Scientist: The target is a domain of the yeast nuclear protein STH1/NPS1: GPHMGIFPTVEKLVEEMREQLDEVDSHPRTSIFEKLPSKRDYPDYFKVIEKPMAIDIILKNCKNGTYKTLEEVRQALQTMFENARFYNEEGSWVYVDADKLNEFTDEWFKEHSS

The starting binder is a nanobody, numbered sequentially along its chain: QVQLQESGGGLVQPGGSLRLSCAASGDVDSIVLLGWYRQSPGKQRELVATIVDDRPTIHVYSVKGRFTISRENAKNAWYLQMNSLKPEDTGVYYCHARLFPNGESWGQGTQVTVSS

Modelled complex:
């Protein structure tokens, strides 16, 4: 069909990410990463985070062809996780979710990078 | 800052239904995850259901197909519909929210008792 390029593959990756639950309380680890808030409501966040990133943006960019390779997606996910670790204290639930999801995606890309 | 208020708990016979409500006030748009936890007598609190945007998840296998989590259109109330209730569903049910950029809020809890 139309080579939607990487979109179907990344859609599956995102669904697998959504299945990652916290080991203790089972909350979905992706919740904080799904969407960005508005700049109007959270201007301080957008002042300190140079390249805001979220899952909905990644999916949109895959669907519309802005991202053409899995490496571009990997870099976007890395930025997203680094933003969370930068903004939040080590050990906080957001920081932990970023770390655990980053470990999951690192392994996924190893399996899909040949 | 978000305040959560649960309602809808009570006493019900096995097989009955209850609908729990969680009303939120304050910075409601900061809520990135809404969850229902329960604590049965003598047990640890457990996550029952969550909703992210309009994507619900049931976390307790024994309630799958019986419990549904949903969100009010106006985004300031959430529901846990509990059908086909069993005595083992007895407990205190808590509404919990995770908030952008890194916050959390808990409701006070509402008692659900399913008598045999």
């Amino acid at each position: 069909g139309p080579h939607m390029g990487i979109f179907p593959t990344v859609e599956k990756l995102v669904e697998e990410m959504r299945e990652q639950l916290d080991e203790v309380d089972s909350h979905p680890r992706t919740s904080i990463f799904e969407k960005l808030p508005s700049k109007r409501d959270y201007p301080d966040y957008f002042k300190v985070i140079e390249k805001p990133m979220a899952i909905d943006i990644i999916l949109k960019n895959c669907k519309n062809g802005t991202y053409k390779t899995l490496e571009e997606v990997r870099q976007a996910l890395q930025t997203m996780f680094e933003n969370a670790r930068f903004y939040n204290e080590e050990g906080s639930w957001v920081y932990v979710d970023a770390d655990k999801l980053n470990e999951f995606t690192d392994e996924w890309f190893k399996e899909h990078s040949s | 800052q978000v305040q959560l208020q649960e309602s809808g708990g009570g006493l019900v016979q096995p097989g009955g239904s209850l609908r729990l409500s969680c009303a939120a006030s304050g910075d409601v748009d900061s809520i990135v995850l809404l969850g229902w936890y329960r604590q049965s007598p003598g047990k640890q609190r457990e996550l029952v259901a969550t909703i992210v945007d309009d994507r619900p998840t049931i976390h307790v296998y024994s309630v799958k197909g019986r419990f549904t989590i949903s969100r009010e259109n106006a985004k300031n109330a959430w529901y846990l519909q509990m059908n086909s209730l069993k005595p083992e569903d007895t407990g205190v049910y808590y509404c919990h929210a995770r908030l952008f950029p890194n916050g959390e809020s808990w409701g006070q809890g509402t008692q659900v008792t399913v008598s045999s």

How does it sit?

Colleague: All three binding loops touch the target. CDR1 lies by the target's Ser31, Ile32 and Tyr42, CDR2 runs past its Arg18, Pro28 and Glu34, and CDR3 spreads from its Asp25 to Tyr45 and Trp93. The structures and binding outcomes here all come from computation rather than measurement.

Scientist: Each trial is compared with the best so far, the working design. Does binding survive Asp29 to Ser, in CDR1, intact?

Colleague: No, it is predicted to weaken greatly. Asp29 sits near the target's like-charged Asp41. Serine removes that repulsion but finds no lasting partner. The binder shifts, its Val32 and Leu33 move against the target's Trp93, and its Asp27 loses a hydrogen bond to the target's Tyr42.

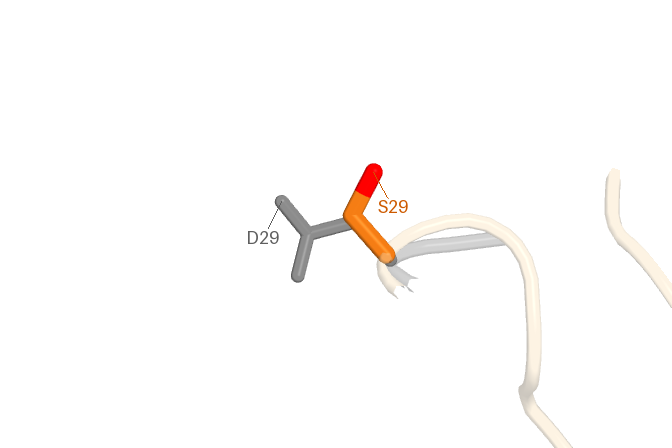
Asp29 to Ser, with the old binder laid onto the new pose and no target residue near enough to draw; close-ups show old side chains gray, new ones orange and target residues blue. Throughout, dashed lines are the polar contacts of just the one model drawn; some don't hold up in repeat predictions, and the text doesn't count them.

Scientist: Does the variant with Thr50 to Asp in CDR2 and Asn102 to Arg in CDR3 hold on more tightly?

Colleague: Seemingly not; its predicted grip loosens sharply, with no reliable pose. Thr50 rests on the target's Pro28, and Asn102 hydrogen-bonds to its Asn88 and Trp93. A charge against proline or a bulky arginine could each be responsible.

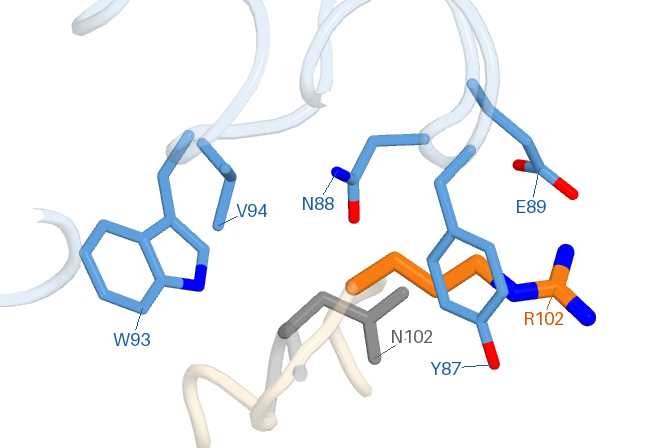
Asn102 to Arg, near the target's Asn88, Trp93 and Val94.

Scientist: Briefly: Val32 to Tyr in CDR1 with Phe100 to Ser in CDR3, and binding?

Colleague: The pair badly impairs predicted binding, and the placement becomes uncertain. Val32 lies against the target's Ser31 and Ile32, while Phe100 nestles among its Ile32, Pro37, Tyr42 and Tyr45. Tyrosine may crowd the first spot, and serine would leave the second, a hydrophobic pocket, mostly empty.

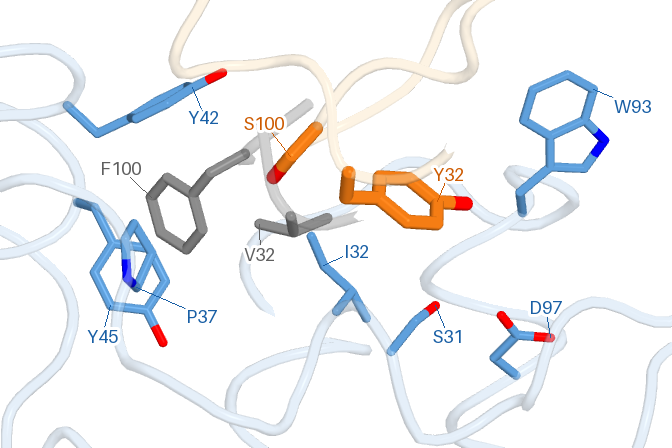
Val32 to Tyr and Phe100 to Ser, with the target's Ser31, Ile32, Pro37, Tyr42 and Tyr45.

Scientist: Does binding survive Arg55 to Gly in CDR2 together with Phe100 to Trp?

Colleague: No, the prediction is much weaker. Tryptophan keeps the pocket contacts and reaches the target's Tyr87, but glycine gives up Arg55's salt bridge to the target's Glu34 and its packing on Arg18. CDR1 loses contacts too, perhaps displaced by the larger ring, though neither mutation can be blamed alone.

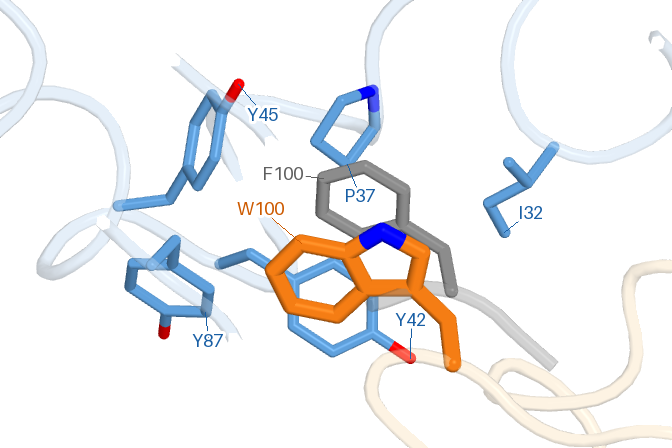
Phe100 to Trp, among the target's Ile32, Pro37, Tyr42, Tyr45 and Tyr87.

Scientist: Is the hold tighter with Asp53 to Asn in CDR2 and Phe100 to Ile?

Colleague: Seemingly not; it is modelled as far looser, without a dependable pose. Asp53 only grazes the target's Lys35, so I suspect isoleucine more. It is hydrophobic but lacks a flat ring to lay against the pocket's tyrosines.

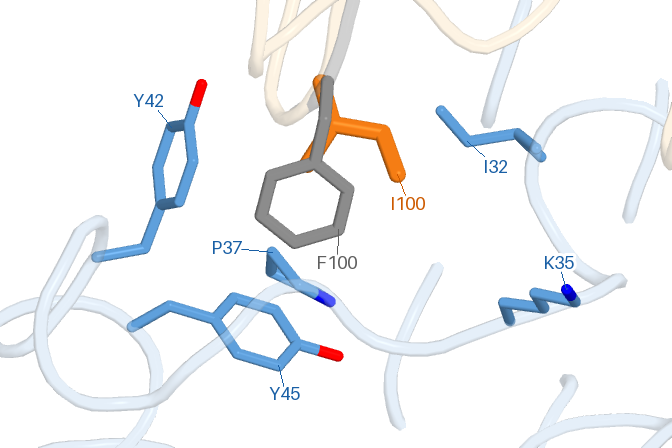
Phe100 to Ile, laid onto the earlier pose beside the target's Ile32, Pro37, Tyr42 and Tyr45.

Scientist: Briefly: Leu33 to Glu in CDR1 with Asn102 to Ser?

Colleague: They improve predicted binding. Leu33 leans on the target's Pro28 and Ser31; glutamate leaves Pro28 but adds a hydrogen bond to Ser31. Ser102 gives up the bond to the target's Asn88, keeps the backbone bond to Trp93 and settles against Val94. Both mutations enter the working design, with the credit undivided.

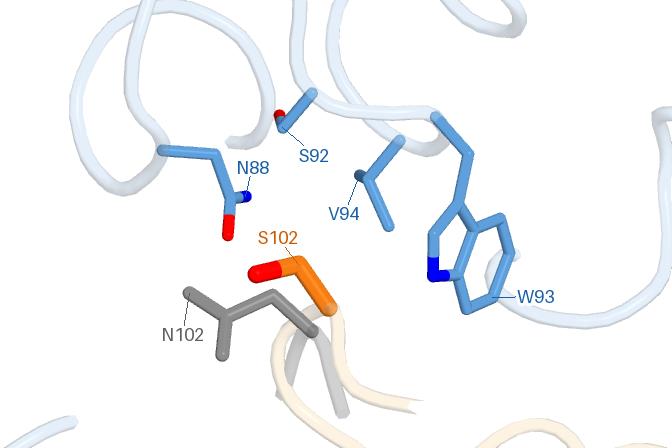
Asn102 to Ser, beside the target's Asn88, Ser92, Trp93 and Val94.

Scientist: Does binding come through Asp29 to Asn plus Arg98 to Glu, in CDR3, intact?

Colleague: No, it is expected to fall steeply, and no trustworthy pose emerges. Arg98 forms a salt bridge with the target's Asp25, hydrogen-bonds to His27 and lies against Trp93. Glutamate would face Asp25 with a like charge, a likelier cause than neutralizing Asp29.

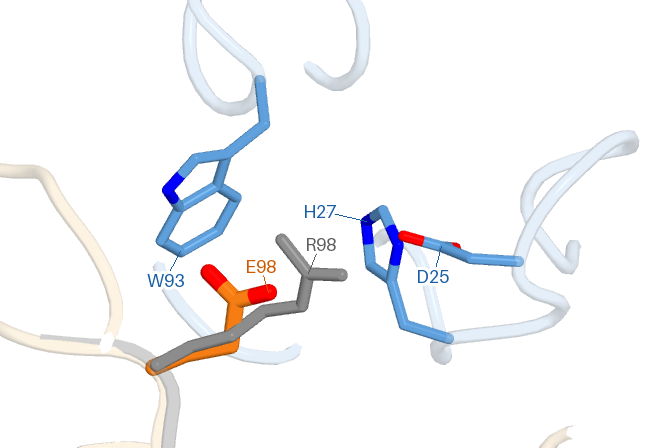
Arg98 to Glu, laid onto the earlier pose near the target's Asp25, His27 and Trp93.

Scientist: Does combining Asp29 to Ser with Asp53 to Asn tighten the hold?

Colleague: Seemingly yes, the predicted hold is tighter. Ser29 now hydrogen-bonds to the target's Asp41. Asp53, in the working design, forms a salt bridge with the target's Lys35 but sits near its acidic Glu34; asparagine hydrogen-bonds to Lys35 without that repulsion. Both are kept. Ser29 fared poorly alone in the starting design, so its effect appears to depend on the other mutations present.

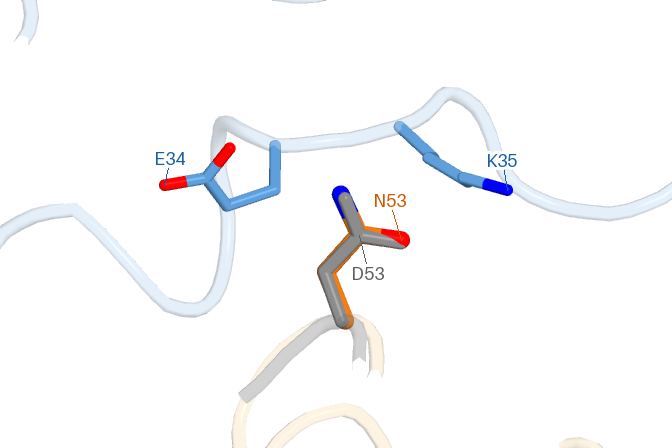
Asp53 to Asn, next to the target's Glu34 and Lys35.

Scientist: Briefly: Phe100 to Tyr, and binding?

Colleague: It severely impairs computed binding, leaving the pose unresolved. Phe100 here touches the target's Tyr87 as well as its usual pocket. Tyrosine adds only a hydroxyl, which suggests there is no room or suitable partner for a polar tip.

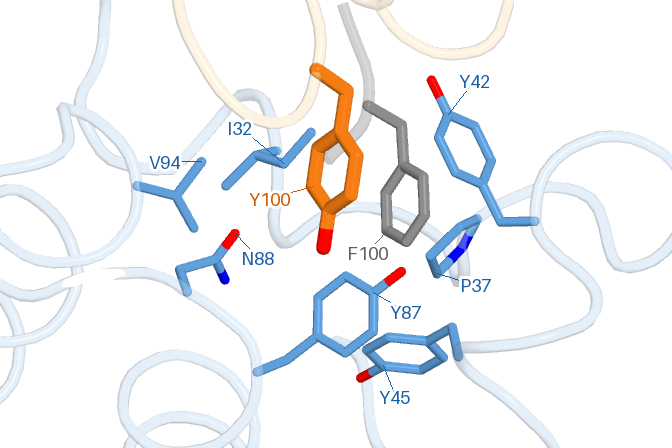
Phe100 to Tyr, with the target's Ile32, Pro37, Tyr42, Tyr45 and Tyr87.

Scientist: Does binding survive Thr57 to Arg, in CDR2?

Colleague: Yes, and it is predicted to improve. Threonine makes no persistent contact, whereas the long, positive arginine reaches a target helix, forming a salt bridge with Glu19 and a hydrogen bond to the backbone of Arg18. That new attachment plausibly explains the gain, and Arg57 joins the working design.

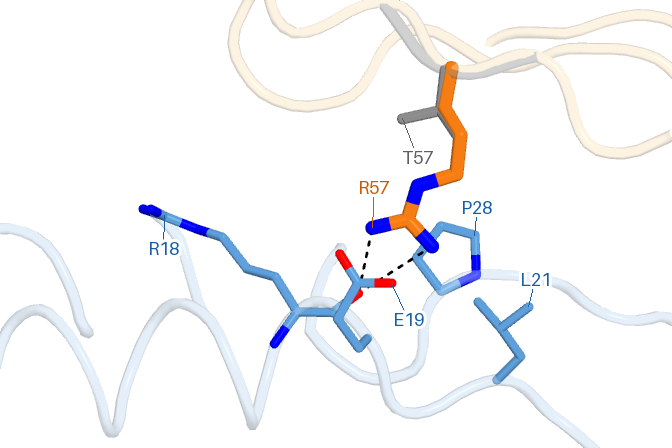
Thr57 to Arg, with the target's Arg18, Glu19, Leu21 and Pro28.

Scientist: Does the variant with Leu99 to Tyr and Ser102 to Asp, both in CDR3, grip more tightly?

Colleague: Seemingly not; its modelled grip stays similar. Leucine and tyrosine alike just brush the target's Trp93. Asp102 keeps the backbone bond to Trp93 and the contact with Val94, and also touches the target's Ser92. The main contacts persist, and neither mutation is carried forward.

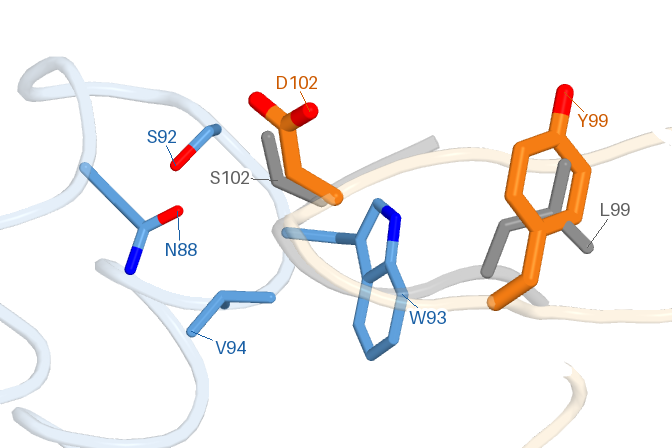
Ser102 to Asp and Leu99 to Tyr, near the target's Ser92, Trp93 and Val94.

Scientist: Briefly: Asp27 to Asn, in CDR1?

Colleague: No appreciable effect is predicted. Either side chain hydrogen-bonds to the target's Tyr42, so the charge seems dispensable. The working design retains Asp27.

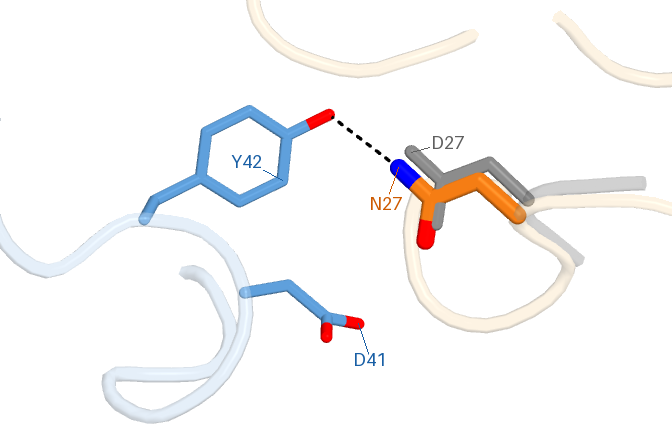
Asp27 to Asn, beside the target's Asp41 and Tyr42.

Scientist: Is binding intact after Arg98 to His with Ser102 to Ala?

Colleague: No, it weakens drastically in the prediction, with no settled pose. Alanine could still make Ser102's backbone bond to the target's Trp93. Histidine is shorter than arginine and mostly neutral, so losing the salt bridge to the target's Asp25 is the more probable cause.

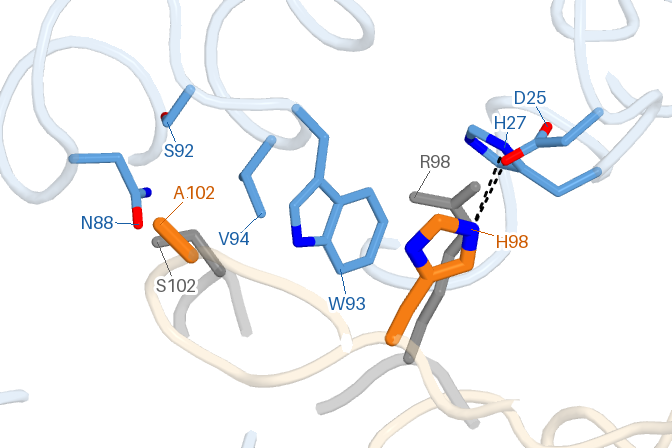
Arg98 to His and Ser102 to Ala, with the target's Asp25, His27, Trp93 and Val94.

Scientist: Do Val32 to Thr and Arg55 to Val give a firmer hold?

Colleague: Seemingly not; the expected hold is far weaker and the pose doubtful. Threonine brings a hydroxyl to where Val32 meets the target's nonpolar Ile32. Valine at 55 removes a like charge near the target's Arg18 but probably cannot pack against it as the long Arg55 does. Either could matter.

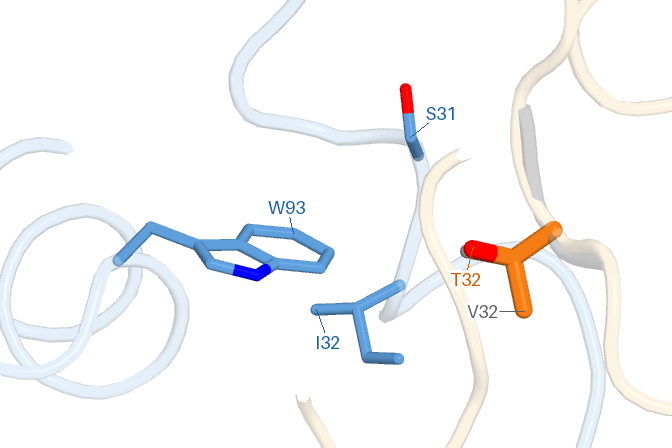
Val32 to Thr, laid onto the earlier pose by the target's Ser31, Ile32 and Trp93.

Scientist: Briefly: Asn53 back to Asp, with Arg98 to Tyr?

Colleague: Together they greatly impair predicted binding. The binder moves to another surface, with Tyr98 against the target's Leu70, Glu71, Arg74 and Phe109, and Asp53 by its His3 and Gly5. Earlier designs occupy the usual site with Asp53, so losing Arg98 more likely drives the move.

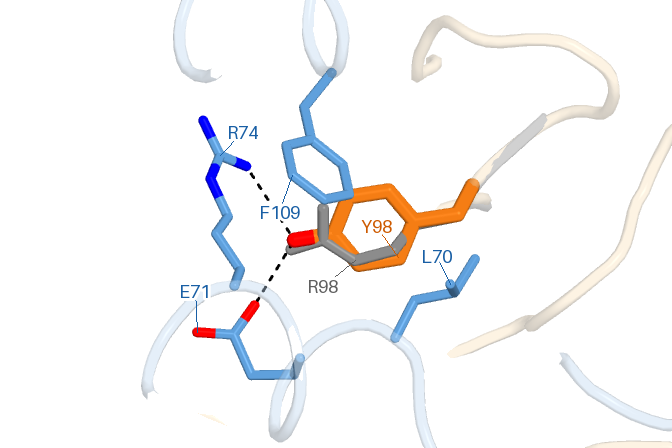
Arg98 to Tyr, with the old binder laid onto the new pose near the target's Leu70, Glu71, Arg74 and Phe109.

Scientist: Does binding survive returning Glu33 to Leu?

Colleague: No, it is computed to drop sharply, and no convincing pose remains. Leucine cannot make glutamate's hydrogen bond to the target's Ser31. This single mutation shows that the working design relies on Glu33, although the starting design accommodates leucine.

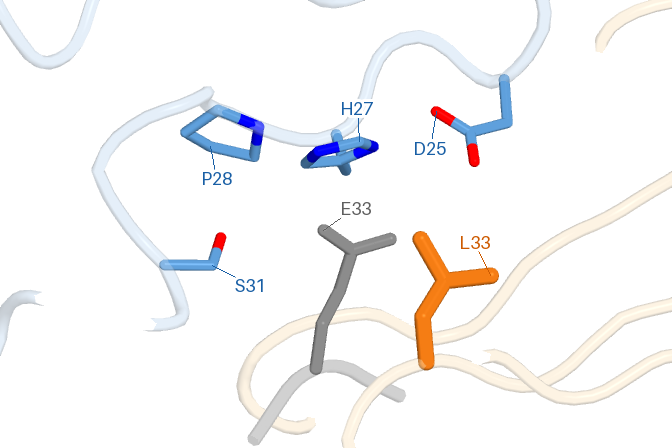
Glu33 to Leu, near the target's His27, Pro28 and Ser31.

Scientist: Does the Phe100 to Leu variant hold on more tightly?

Colleague: Seemingly not; its predicted grip loosens a great deal. Leucine merely skims the target's Tyr42 and no longer fills the pocket. The binder's Asp27 and Asn53 also lose their hydrogen bonds, suggesting that the ring steadies the wider interface.

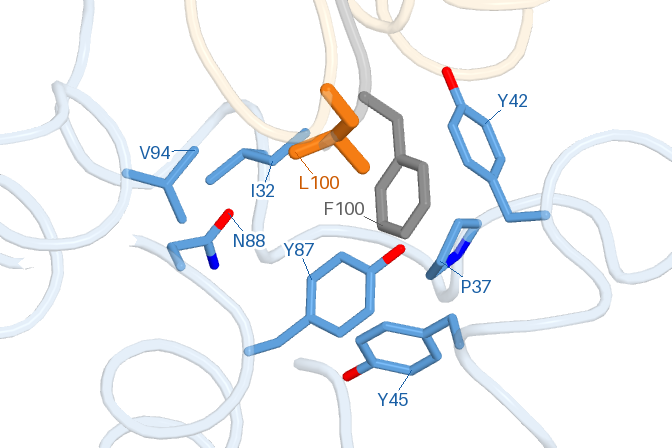
Phe100 to Leu, with the target's Ile32, Pro37, Tyr42 and Tyr45.

Scientist: Which design comes out best overall?

Colleague: The one carrying Asp29 to Ser, Leu33 to Glu, Asp53 to Asn, Thr57 to Arg and Asn102 to Ser. It is predicted to bind far better than the start, with a confidently modelled interface. Its sequence is: QVQLQESGGGLVQPGGSLRLSCAASGDVSSIVELGWYRQSPGKQRELVATIVNDRPRIHVYSVKGRFTISRENAKNAWYLQMNSLKPEDTGVYYCHARLFPSGESWGQGTQVTVSS

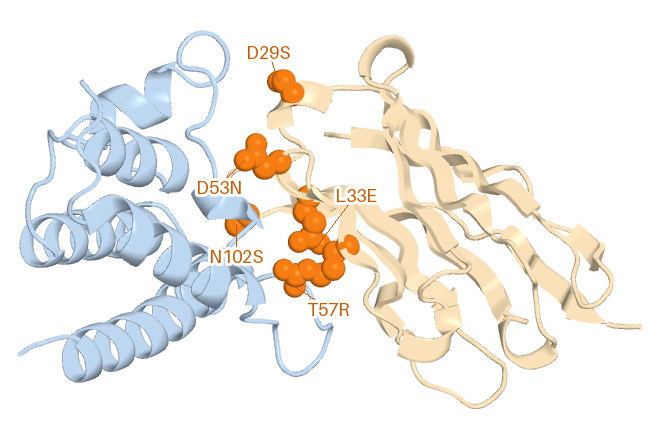
The final complex, with the target pale blue, the binder pale orange and side chains that differ from the start as orange spheres.

Scientist: So what does this target want from a binder?

Colleague: The predictions favor phenylalanine at binder position 100, in the pocket of the target's Ile32, Pro37, Tyr42 and Tyr45. They also favor Arg98 facing its Asp25, His27 and Trp93, though that position only changes alongside others. Around these, they favor Glu33 bonding to the target's Ser31, Arg57 reaching its Glu19, and, as a pair in this setting, neutral Ser29 and Asn53 beside its acidic Asp41 and Glu34. Position 102 suits a compact residue that keeps the backbone bond to the target's Trp93, and position 27 takes aspartate or asparagine.

They argue against a hydroxyl or a non-aromatic side chain at 100, and against losing the positive charge at 98. Replacing the binder's Val32, Thr50 or Arg55 also looks risky, but that evidence comes only from paired mutations.